# Interface substitutions in a nanobody designed against a DUF2551 protein

The target was a DUF2551 domain-containing protein from Methanohalobium.

Target sequence: MDSLQLKIKHRLQKFIEKDEDGVRSNILCVFLNKNKLTIDDLYSIITTKYNISRNSVASMVGYIQSKLGIIQSYKKDYKSPTVYYLKDKYAFIIKMVLKQKFTVS

Starting nanobody, numbered sequentially along its chain: QVQLQESGGGLVQAGGSLRLSCAASGTDLRYDHMGWYRQAPGKQREWVAGILGSGATAYADFVKGRFTISRDNAKNTVFLQMNSLKPEDTAVYYCNRFNFGTREPAGPWGKGTQVTVSS

Structure prediction before any mutation:
């Protein structure tokens, strides 16, 4: 694991430590299993389990992109929603961090 | 609306095996954490095993390597393979979505599936 990957692992560990209700872990698992997501896609999935606003989901995705650096975005044109997807090289780090927290708790 | 249906229970002699199934409708299990719980007569419902949306698994201490949780995303189904069954495993078994950190169930309970292990 290179030095950037180690930094991202530590950021993910802290992100998951603050996951009191499990919303953060569920959002990460959606990204592990779906190649492309809009905010509305993610919101519709997350609200089957959690009472959370669309704005909160959008803020969380923004944080995951800007502070964790594990997803990237693409906008096809002005009328299309922003599409988010996981950077492939970080999938195994996400899985490792989730497994570590799950098996220790 | 999310619905879960448990099946695969039955009567088995000690040392035997059963495979439980948890079929989901109204949601795609690939995104969520799924768990098995059990409740024996007169006891509280207890967590048995879990599988995260990432594929990571964990088991209660009493399982001691005898049970295996797995997922078939094509069938939208979670399984519990139970080997080396003991009379103490006699209970109604339930599946549910769960909250990551607490392992608390996240939705309503189904009817469950009865497992009875005779000596």
């Amino acid at each position: 694991m290179d030095s950037l990957q180690l930094k991202i692992k530590h950021r993910l560990q802290k992100f998951i430590e603050k996951d009191e209700d499990g919303v953060r872990s569920n959002i990460l698992c959606v990204f592990l299993n779906k190649n492309k997501l809009t905010i509305d896609d993610l919101y519709s999935i997350i609200t089957t389990k959690y009472n959370i606003s669309r704005n909160s989901v959008a803020s969380m995705v923004g944080y995951i992109q800007s502070k964790l650096g594990i997803i990237q975005s693409y906008k096809k044109d002005y009328k299309s929603p922003t599409v988010y997807y996981l950077k492939d090289k970080y999938a195994f780090i996400i899985k490792m961090v989730l497994k570590q927290k799950f098996t220790v708790s | 609306q999310v619905q879960l249906q448990e099946s695969g229970g039955g009567l088995v002699q000690a040392g035997g095996s059963l495979r439980l199934s948890c079929a989901a409708s109204g949601t795609d299990l690939r995104y969520d954490h799924m768990g098995w719980y059990r409740q024996a007569p007169g006891k509280q419902r207890e967590w048995v095993a879990g599988i995260l949306g990432s594929g990571a698994t964990a088991y209660a201490d009493f399982v001691k390597g005898r049970f295996t949780i797995s997922r078939d995303n094509a069938k939208n189904t979670v399984f519990l393979q139970m080997n080396s069954l003991k009379p103490e495993d006699t209970a109604v078994y339930y599946c549910n979505r769960f909250n990551f950190g607490t392992r608390e169930p996240a939705g309503p309970w189904g009817k469950g599936t009865q497992v009875t292990v005779s000596s």

All structures and binding outcomes described here came from computation rather than experiment.

## CDR1 and CDR2 near target Asn26 and Asn33

In the first trial, the Tyr31Phe variant showed better predicted binding than the starting design. This CDR1 residue kept its backbone hydrogen bond to target Asn26 and its packing against target Val30, Asn33, Lys34 and Ile45. The unchanged contacts did not explain the gain, although this partly nonpolar patch may suit a ring without a hydroxyl. The variant became the parent, the design on which further substitutions were made and judged.

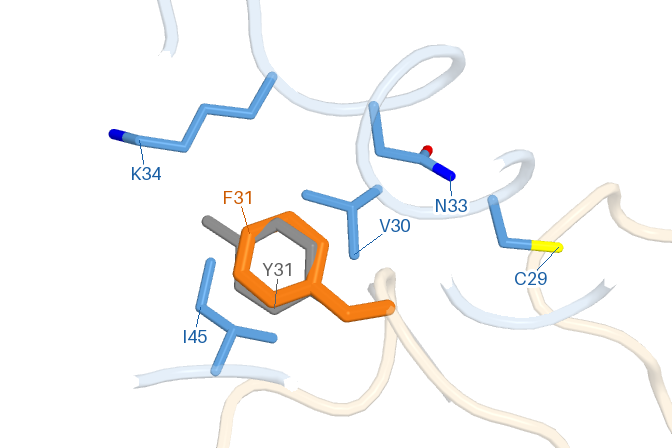
Tyr31Phe, with the old side chain in gray, the new one in orange, and target Cys29, Val30, Asn33, Lys34 and Ile45 in blue. Only one of the repeated predictions is pictured each time, with dashes for its possible hydrogen bonds; the text follows the consensus of the predictions, so the two can differ.

According to the prediction, the Asp32Glu variant bound worse than the parent. The longer CDR1 side chain preserved the salt bridge with target Lys49 but gave up packing against it and hydrogen bonding to target Asn26. Binder Arg97 also lost a hydrogen bond to target Thr48. Keeping the charge was apparently not enough.

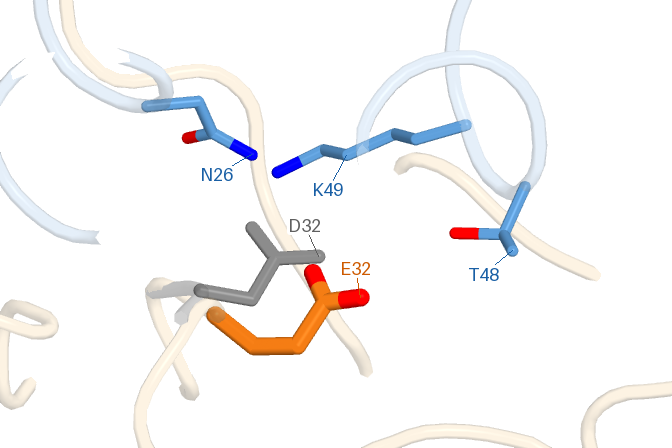
Asp32Glu with target Asn26, Thr48 and Lys49.

Where Gly53Asp was made in CDR2, predicted affinity fell sharply. The glycine backbone had hydrogen-bonded to target Asn33, but the variant could not be placed reliably on the target, leaving no contacts to compare. The loop may need glycine's small size or conformational freedom.

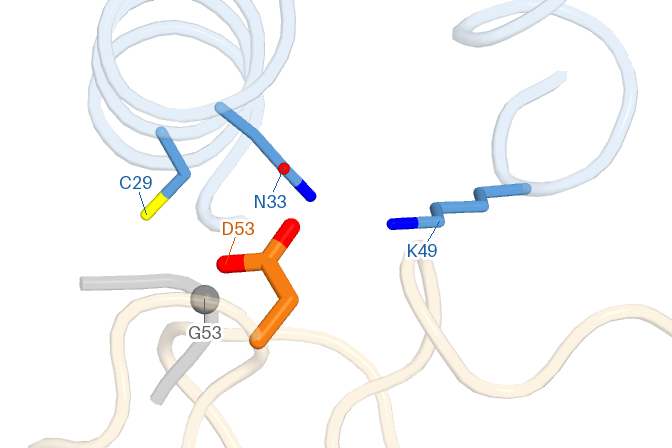
Gly53Asp with target Cys29, Asn33 and Lys49.

## The surface around target Ser25 and Phe102

The Phe100Asn variant showed much poorer predicted binding. The CDR3 phenylalanine had rested against target Ile16, Ser25, Leu98, Lys101 and Phe102, whereas asparagine reached only Ser25. Binder Asp32 also lost its hydrogen bond to target Asn26. A small polar amide was probably a poor match for this largely hydrophobic site.

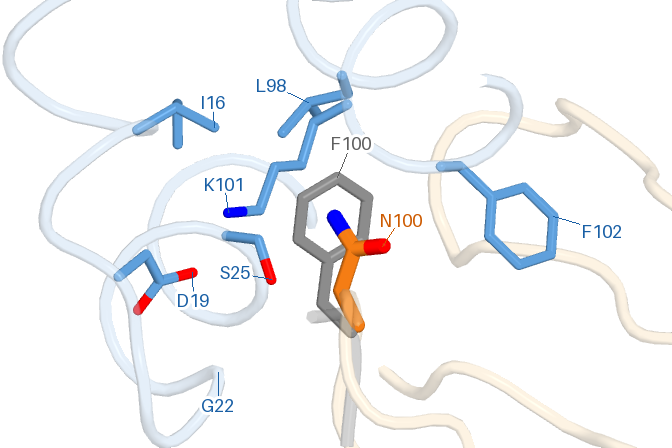
Phe100Asn among target Ile16, Ser25, Leu98, Lys101 and Phe102.

The His33Met variant was predicted to bind far worse than the parent. Methionine at this CDR1 position lay against target Ser25 and Asn26 but lacked histidine's hydrogen bond to Ser25. The bond from binder Asp32 to target Asn26 disappeared too, suggesting that packing could not replace polar pairing here.

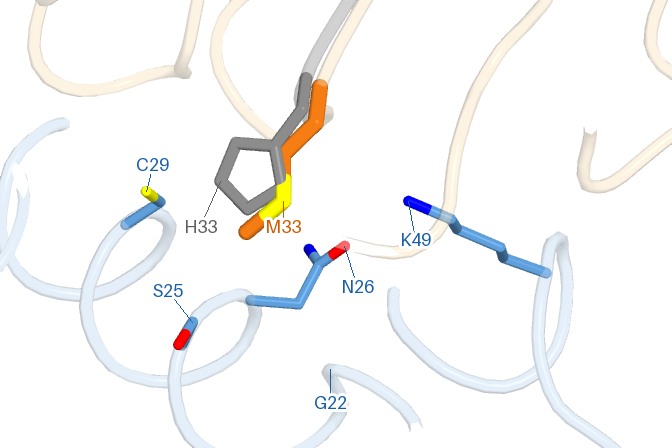
His33Met beside target Gly22, Ser25, Asn26 and Cys29.

With Gly50Ser in CDR2, modelled affinity dropped steeply. Serine pressed against target Phe102, which glycine had only grazed. Although CDR3 gained contacts, binder His33 stopped packing against target Ser25, and binder Arg30 left target Asn33 and approached the like-charged target Lys34. Even a small side chain may have shifted how the nanobody sat.

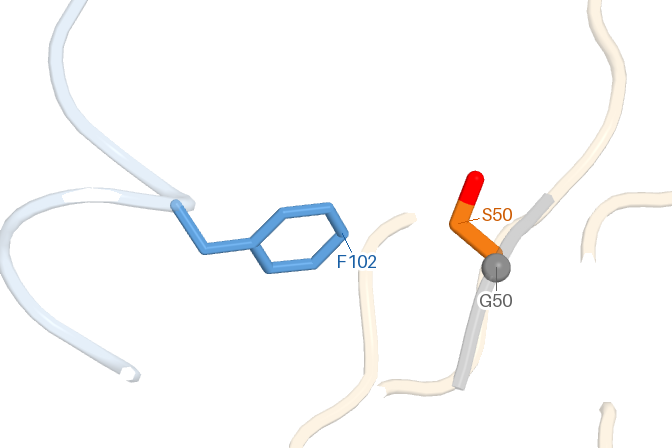
Gly50Ser next to target Phe102.

## The surface around target Ile45, Thr48 and Lys49

The Gly26Glu variant showed far weaker computed binding. The CDR1 glycine had brushed target Thr48, while glutamate found no stable partner. Binder Arg97 lost its hydrogen bond to the target Thr48 backbone, and binder Arg30 again moved from target Asn33 toward Lys34. The harm was probably indirect, perhaps through a change in loop shape.

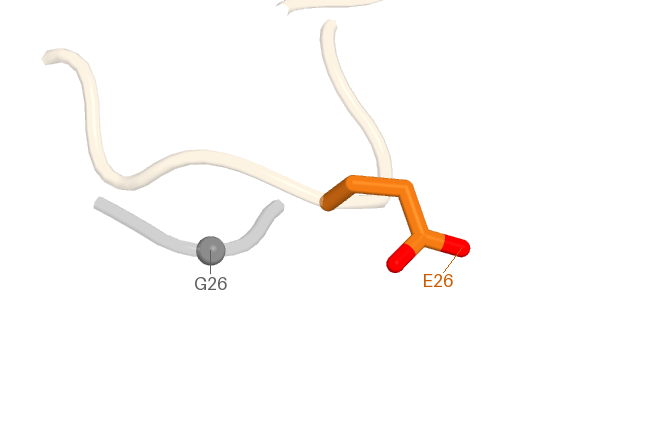
Gly26Glu, with no target residue near enough to be drawn.

In the model, the Arg97Gly variant bound much worse than the parent. The CDR3 arginine had hydrogen-bonded to the backbone and side chain of target Thr48 and lain along target Lys49. Glycine kept none of this. Binder Phe98 also lost its backbone hydrogen bond to target Lys49, and binder Arg30 released target Asn33, so the arginine may steady the wider interface.

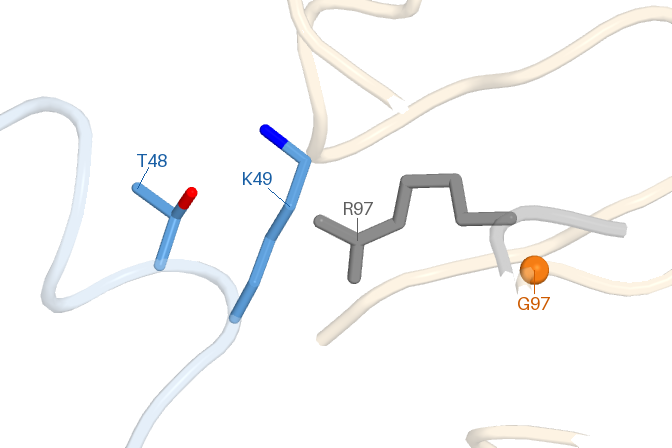
Arg97Gly with target Thr48 and Lys49.

Where Arg97Tyr was made, expected affinity declined sharply. Tyrosine still leaned on target Lys49 but formed no hydrogen bond to Thr48. Binder Thr27 gained a hydrogen bond to target Lys49, while binder Phe98 and Ala106 lost their contacts with it. Bulk alone seemed unable to replace arginine's polar tip.

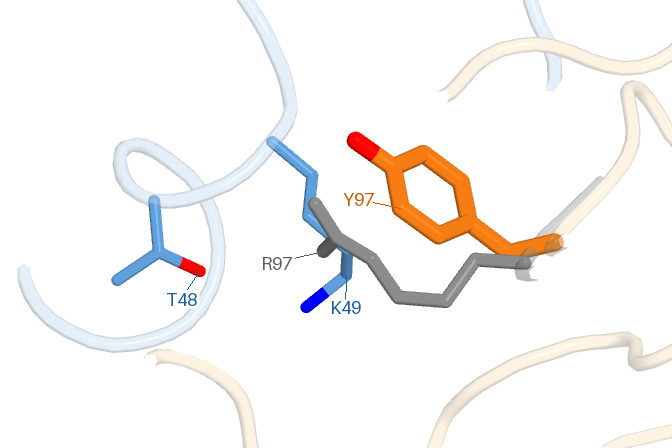
Arg97Tyr with target Thr48 and Lys49.

The Phe31Leu variant showed much poorer predicted binding. Leucine retained contact with target Val30, Lys34 and Ile45, but lost the packing against target Asn33 and the backbone hydrogen bond to Asn26. Binder Arg97 also loosened its hold on target Thr48 and Lys49. This CDR1 position appeared to favor a flat aromatic ring over a smaller, branched side chain.

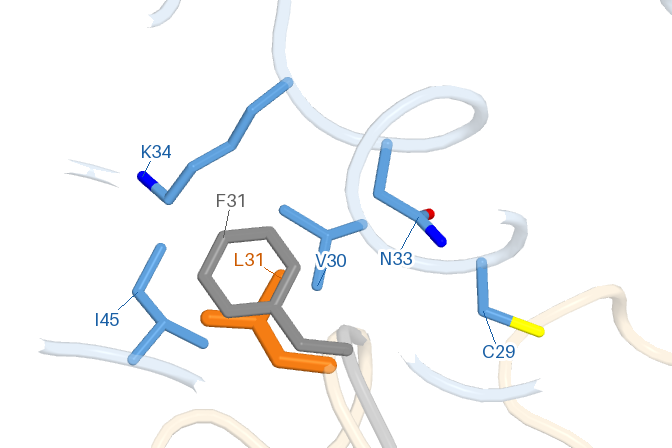
Phe31Leu among target Val30, Asn33, Lys34 and Ile45.

According to the prediction, the Ala106Pro variant bound far worse than the parent. Proline lost alanine's contact with target Lys49. Hydrogen bonds from binder Asp32 to target Asn26 and from binder Arg97 to the target Thr48 backbone also broke, although binder Arg103 gained one to target Ser105. The rigid ring may have distorted CDR3.

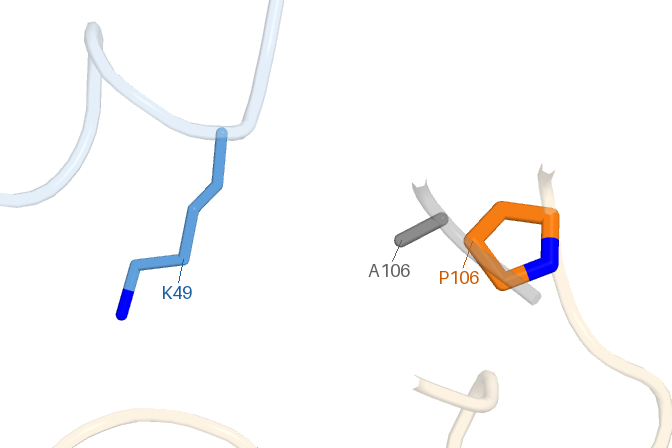
Ala106Pro near target Lys49.

## Contacts spanning target Phe102 and Lys49

With Ala58Arg in CDR2, computed affinity fell steeply. Arginine kept alanine's contact with target Phe102, added packing against target Thr103 and hydrogen-bonded to the backbone of both. However, binder Arg97 lost its hydrogen bonds to target Thr48, and binder Arg30 lost its bond to target Asn33. These distant losses apparently outweighed the local gains.

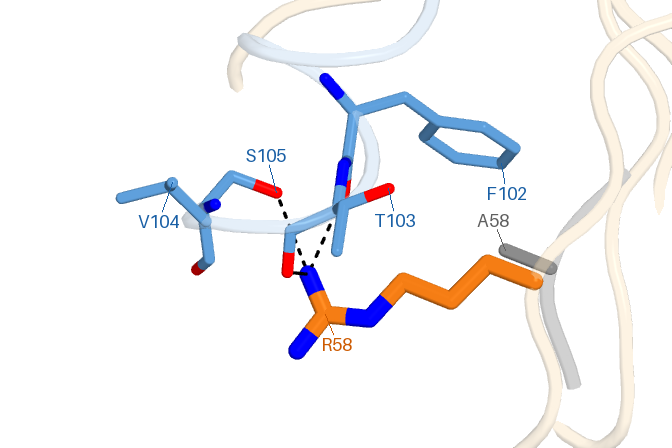
Ala58Arg with target Phe102, Thr103, Val104 and Ser105.

The Phe98Ala variant showed far poorer modelled binding. The backbone hydrogen bond from this CDR3 residue to target Lys49 survived, but neither alanine nor binder framework residue Trp47 packed against target Phe102. Removing the ring probably broke up an aromatic cluster.

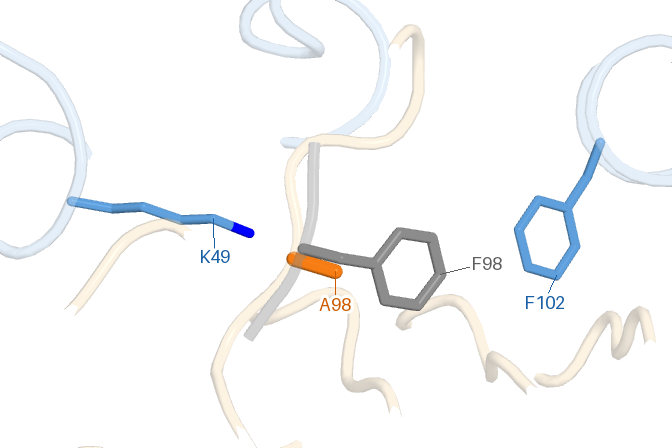
Phe98Ala with target Lys49 and Phe102.

The Asp32Trp variant was predicted to bind better than the parent. It traded the salt bridge with target Lys49 and the hydrogen bond to Asn26 for packing across target Asn26, Ile45, Ile46, Lys49 and Tyr50. Binder Val2 now touched target Thr48, and binder Asn99 hydrogen-bonded to target Lys49. Covering this largely nonpolar patch was probably worth more than the charge pair. The variant, carrying Tyr31Phe+Asp32Trp in CDR1, became the parent.

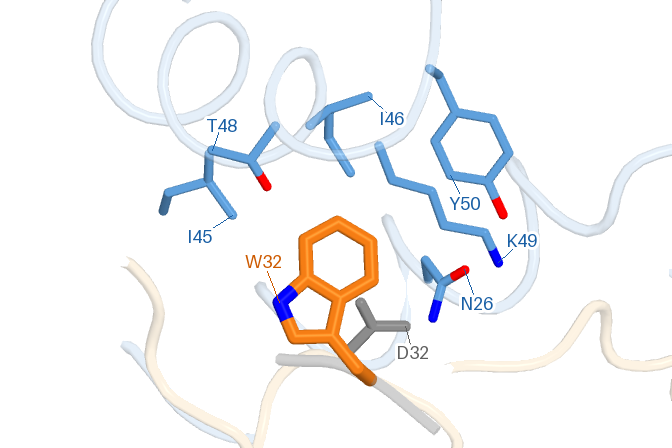
Asp32Trp among target Asn26, Ile45, Ile46, Lys49 and Tyr50.

Where Arg97Tyr was made in this new parent, predicted affinity decreased. Tyrosine again kept contact with target Lys49 without arginine's hydrogen bonds to Thr48. Binder Phe98 and Asn99 lost their hydrogen bonds to target Lys49, and binder Val2 left target Thr48. The preference for arginine thus held in both backgrounds.

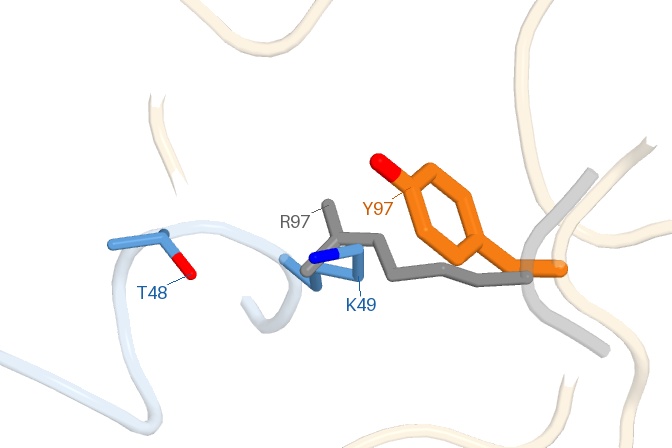
Arg97Tyr beside target Thr48 and Lys49.

The Trp32Val variant showed much weaker predicted binding. Valine only skimmed target Asn26 and Lys49 and no longer reached Ile45, Ile46 or Tyr50. Binder Val2 and Arg97 also lost their contacts with target Thr48. Hydrophobicity without the reach of the indole ring seemed insufficient.

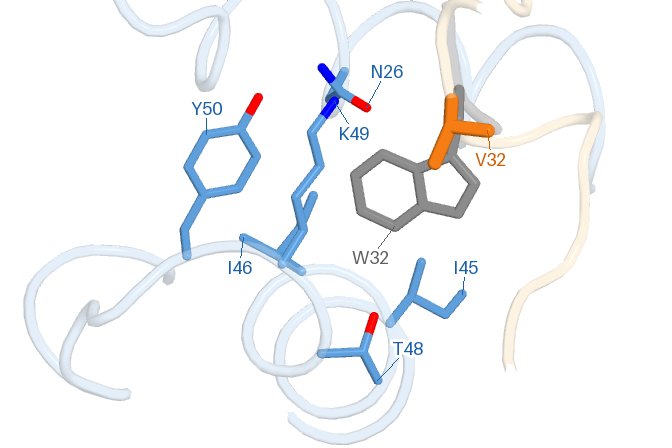
Trp32Val with target Asn26, Ile45, Ile46, Lys49 and Tyr50.

## The target surface from Lys95 to Phe102

In the model, the Ala56Val variant bound worse than the parent. Both side chains at this CDR2 position sat against target Lys99, so the contacts did not account for the decline.

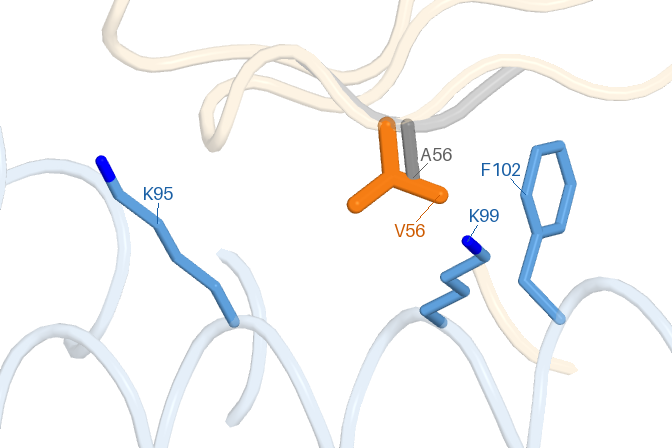
Ala56Val near target Lys95, Lys99 and Phe102.

With Phe100Ile, predicted affinity was roughly preserved. Isoleucine lost the contact with target Ile16 but kept those with Ser25, Leu98, Lys101 and Phe102. Taken with the asparagine trial, this suggested that the site needed hydrophobic bulk but not necessarily a ring. The parent retained Phe100.

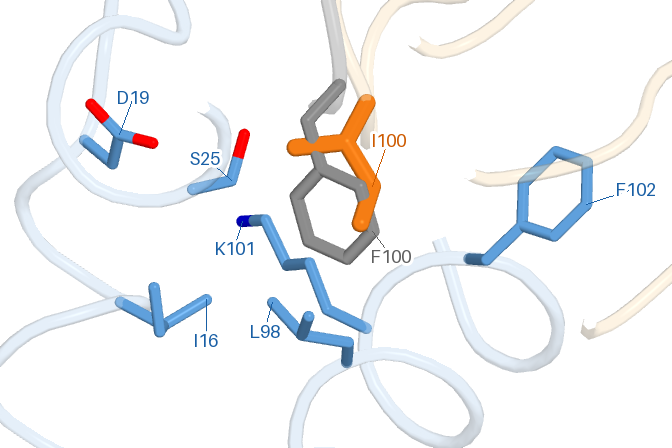
Phe100Ile among target Ile16, Ser25, Leu98, Lys101 and Phe102.

The Ser54Asp variant showed far poorer computed binding. The CDR2 serine had packed against target Lys95, whereas aspartate made only glancing contact with target Cys29, Leu32 and Lys95 and formed no salt bridge. Binder Val2 also lost contact with target Thr48. An unpaired charge beside nonpolar residues may have been costly.

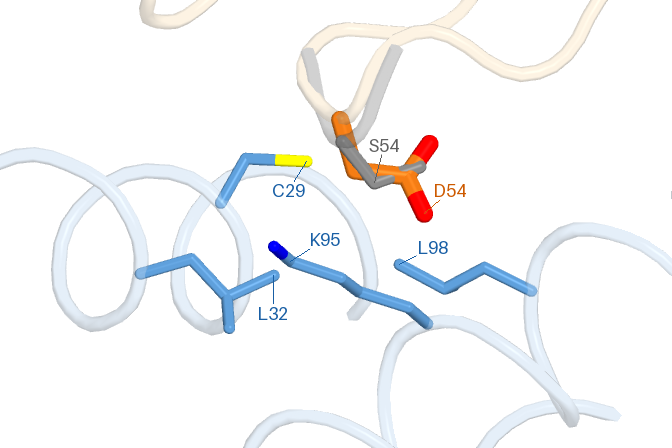
Ser54Asp with target Cys29, Leu32, Lys95 and Leu98.

## The interface as a whole

The best design carried Tyr31Phe+Asp32Trp. It was predicted to bind better than the starting nanobody, and its interface was modelled with confidence.

Final sequence: QVQLQESGGGLVQAGGSLRLSCAASGTDLRFWHMGWYRQAPGKQREWVAGILGSGATAYADFVKGRFTISRDNAKNTVFLQMNSLKPEDTAVYYCNRFNFGTREPAGPWGKGTQVTVSS

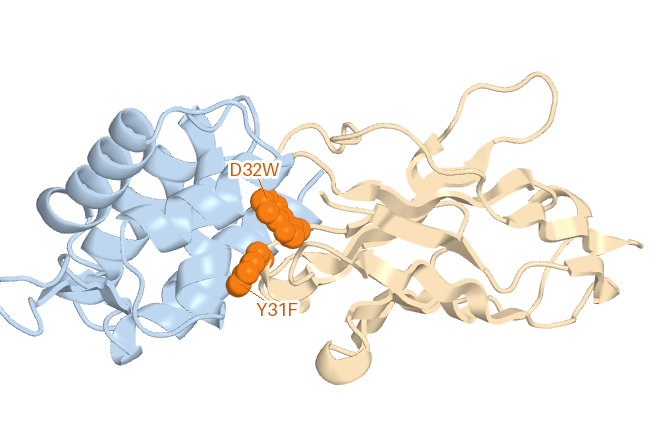
The final complex, with the target in pale blue, the binder in pale orange, and the Tyr31Phe+Asp32Trp side chains as orange spheres.

In CDR1, the predictions favored aromatic side chains: phenylalanine at position 31 against target Val30 and Ile45, and tryptophan at 32 reaching target Ile46 and Tyr50. They favored hydrogen bonding from binder His33 to target Ser25 and from binder Arg97 to target Thr48. Around target Phe102, they favored binder Phe98 and a bulky hydrophobic residue at position 100, either phenylalanine or isoleucine.

Elsewhere on the binder, the predictions favored keeping the small residues Gly26, Gly50, Gly53, Ser54, Ala56, Ala58 and Ala106. They argued against acidic side chains at 26, 53 and 54, proline at 106, and added bulk at 50, 56 and 58, even where it created new local contacts.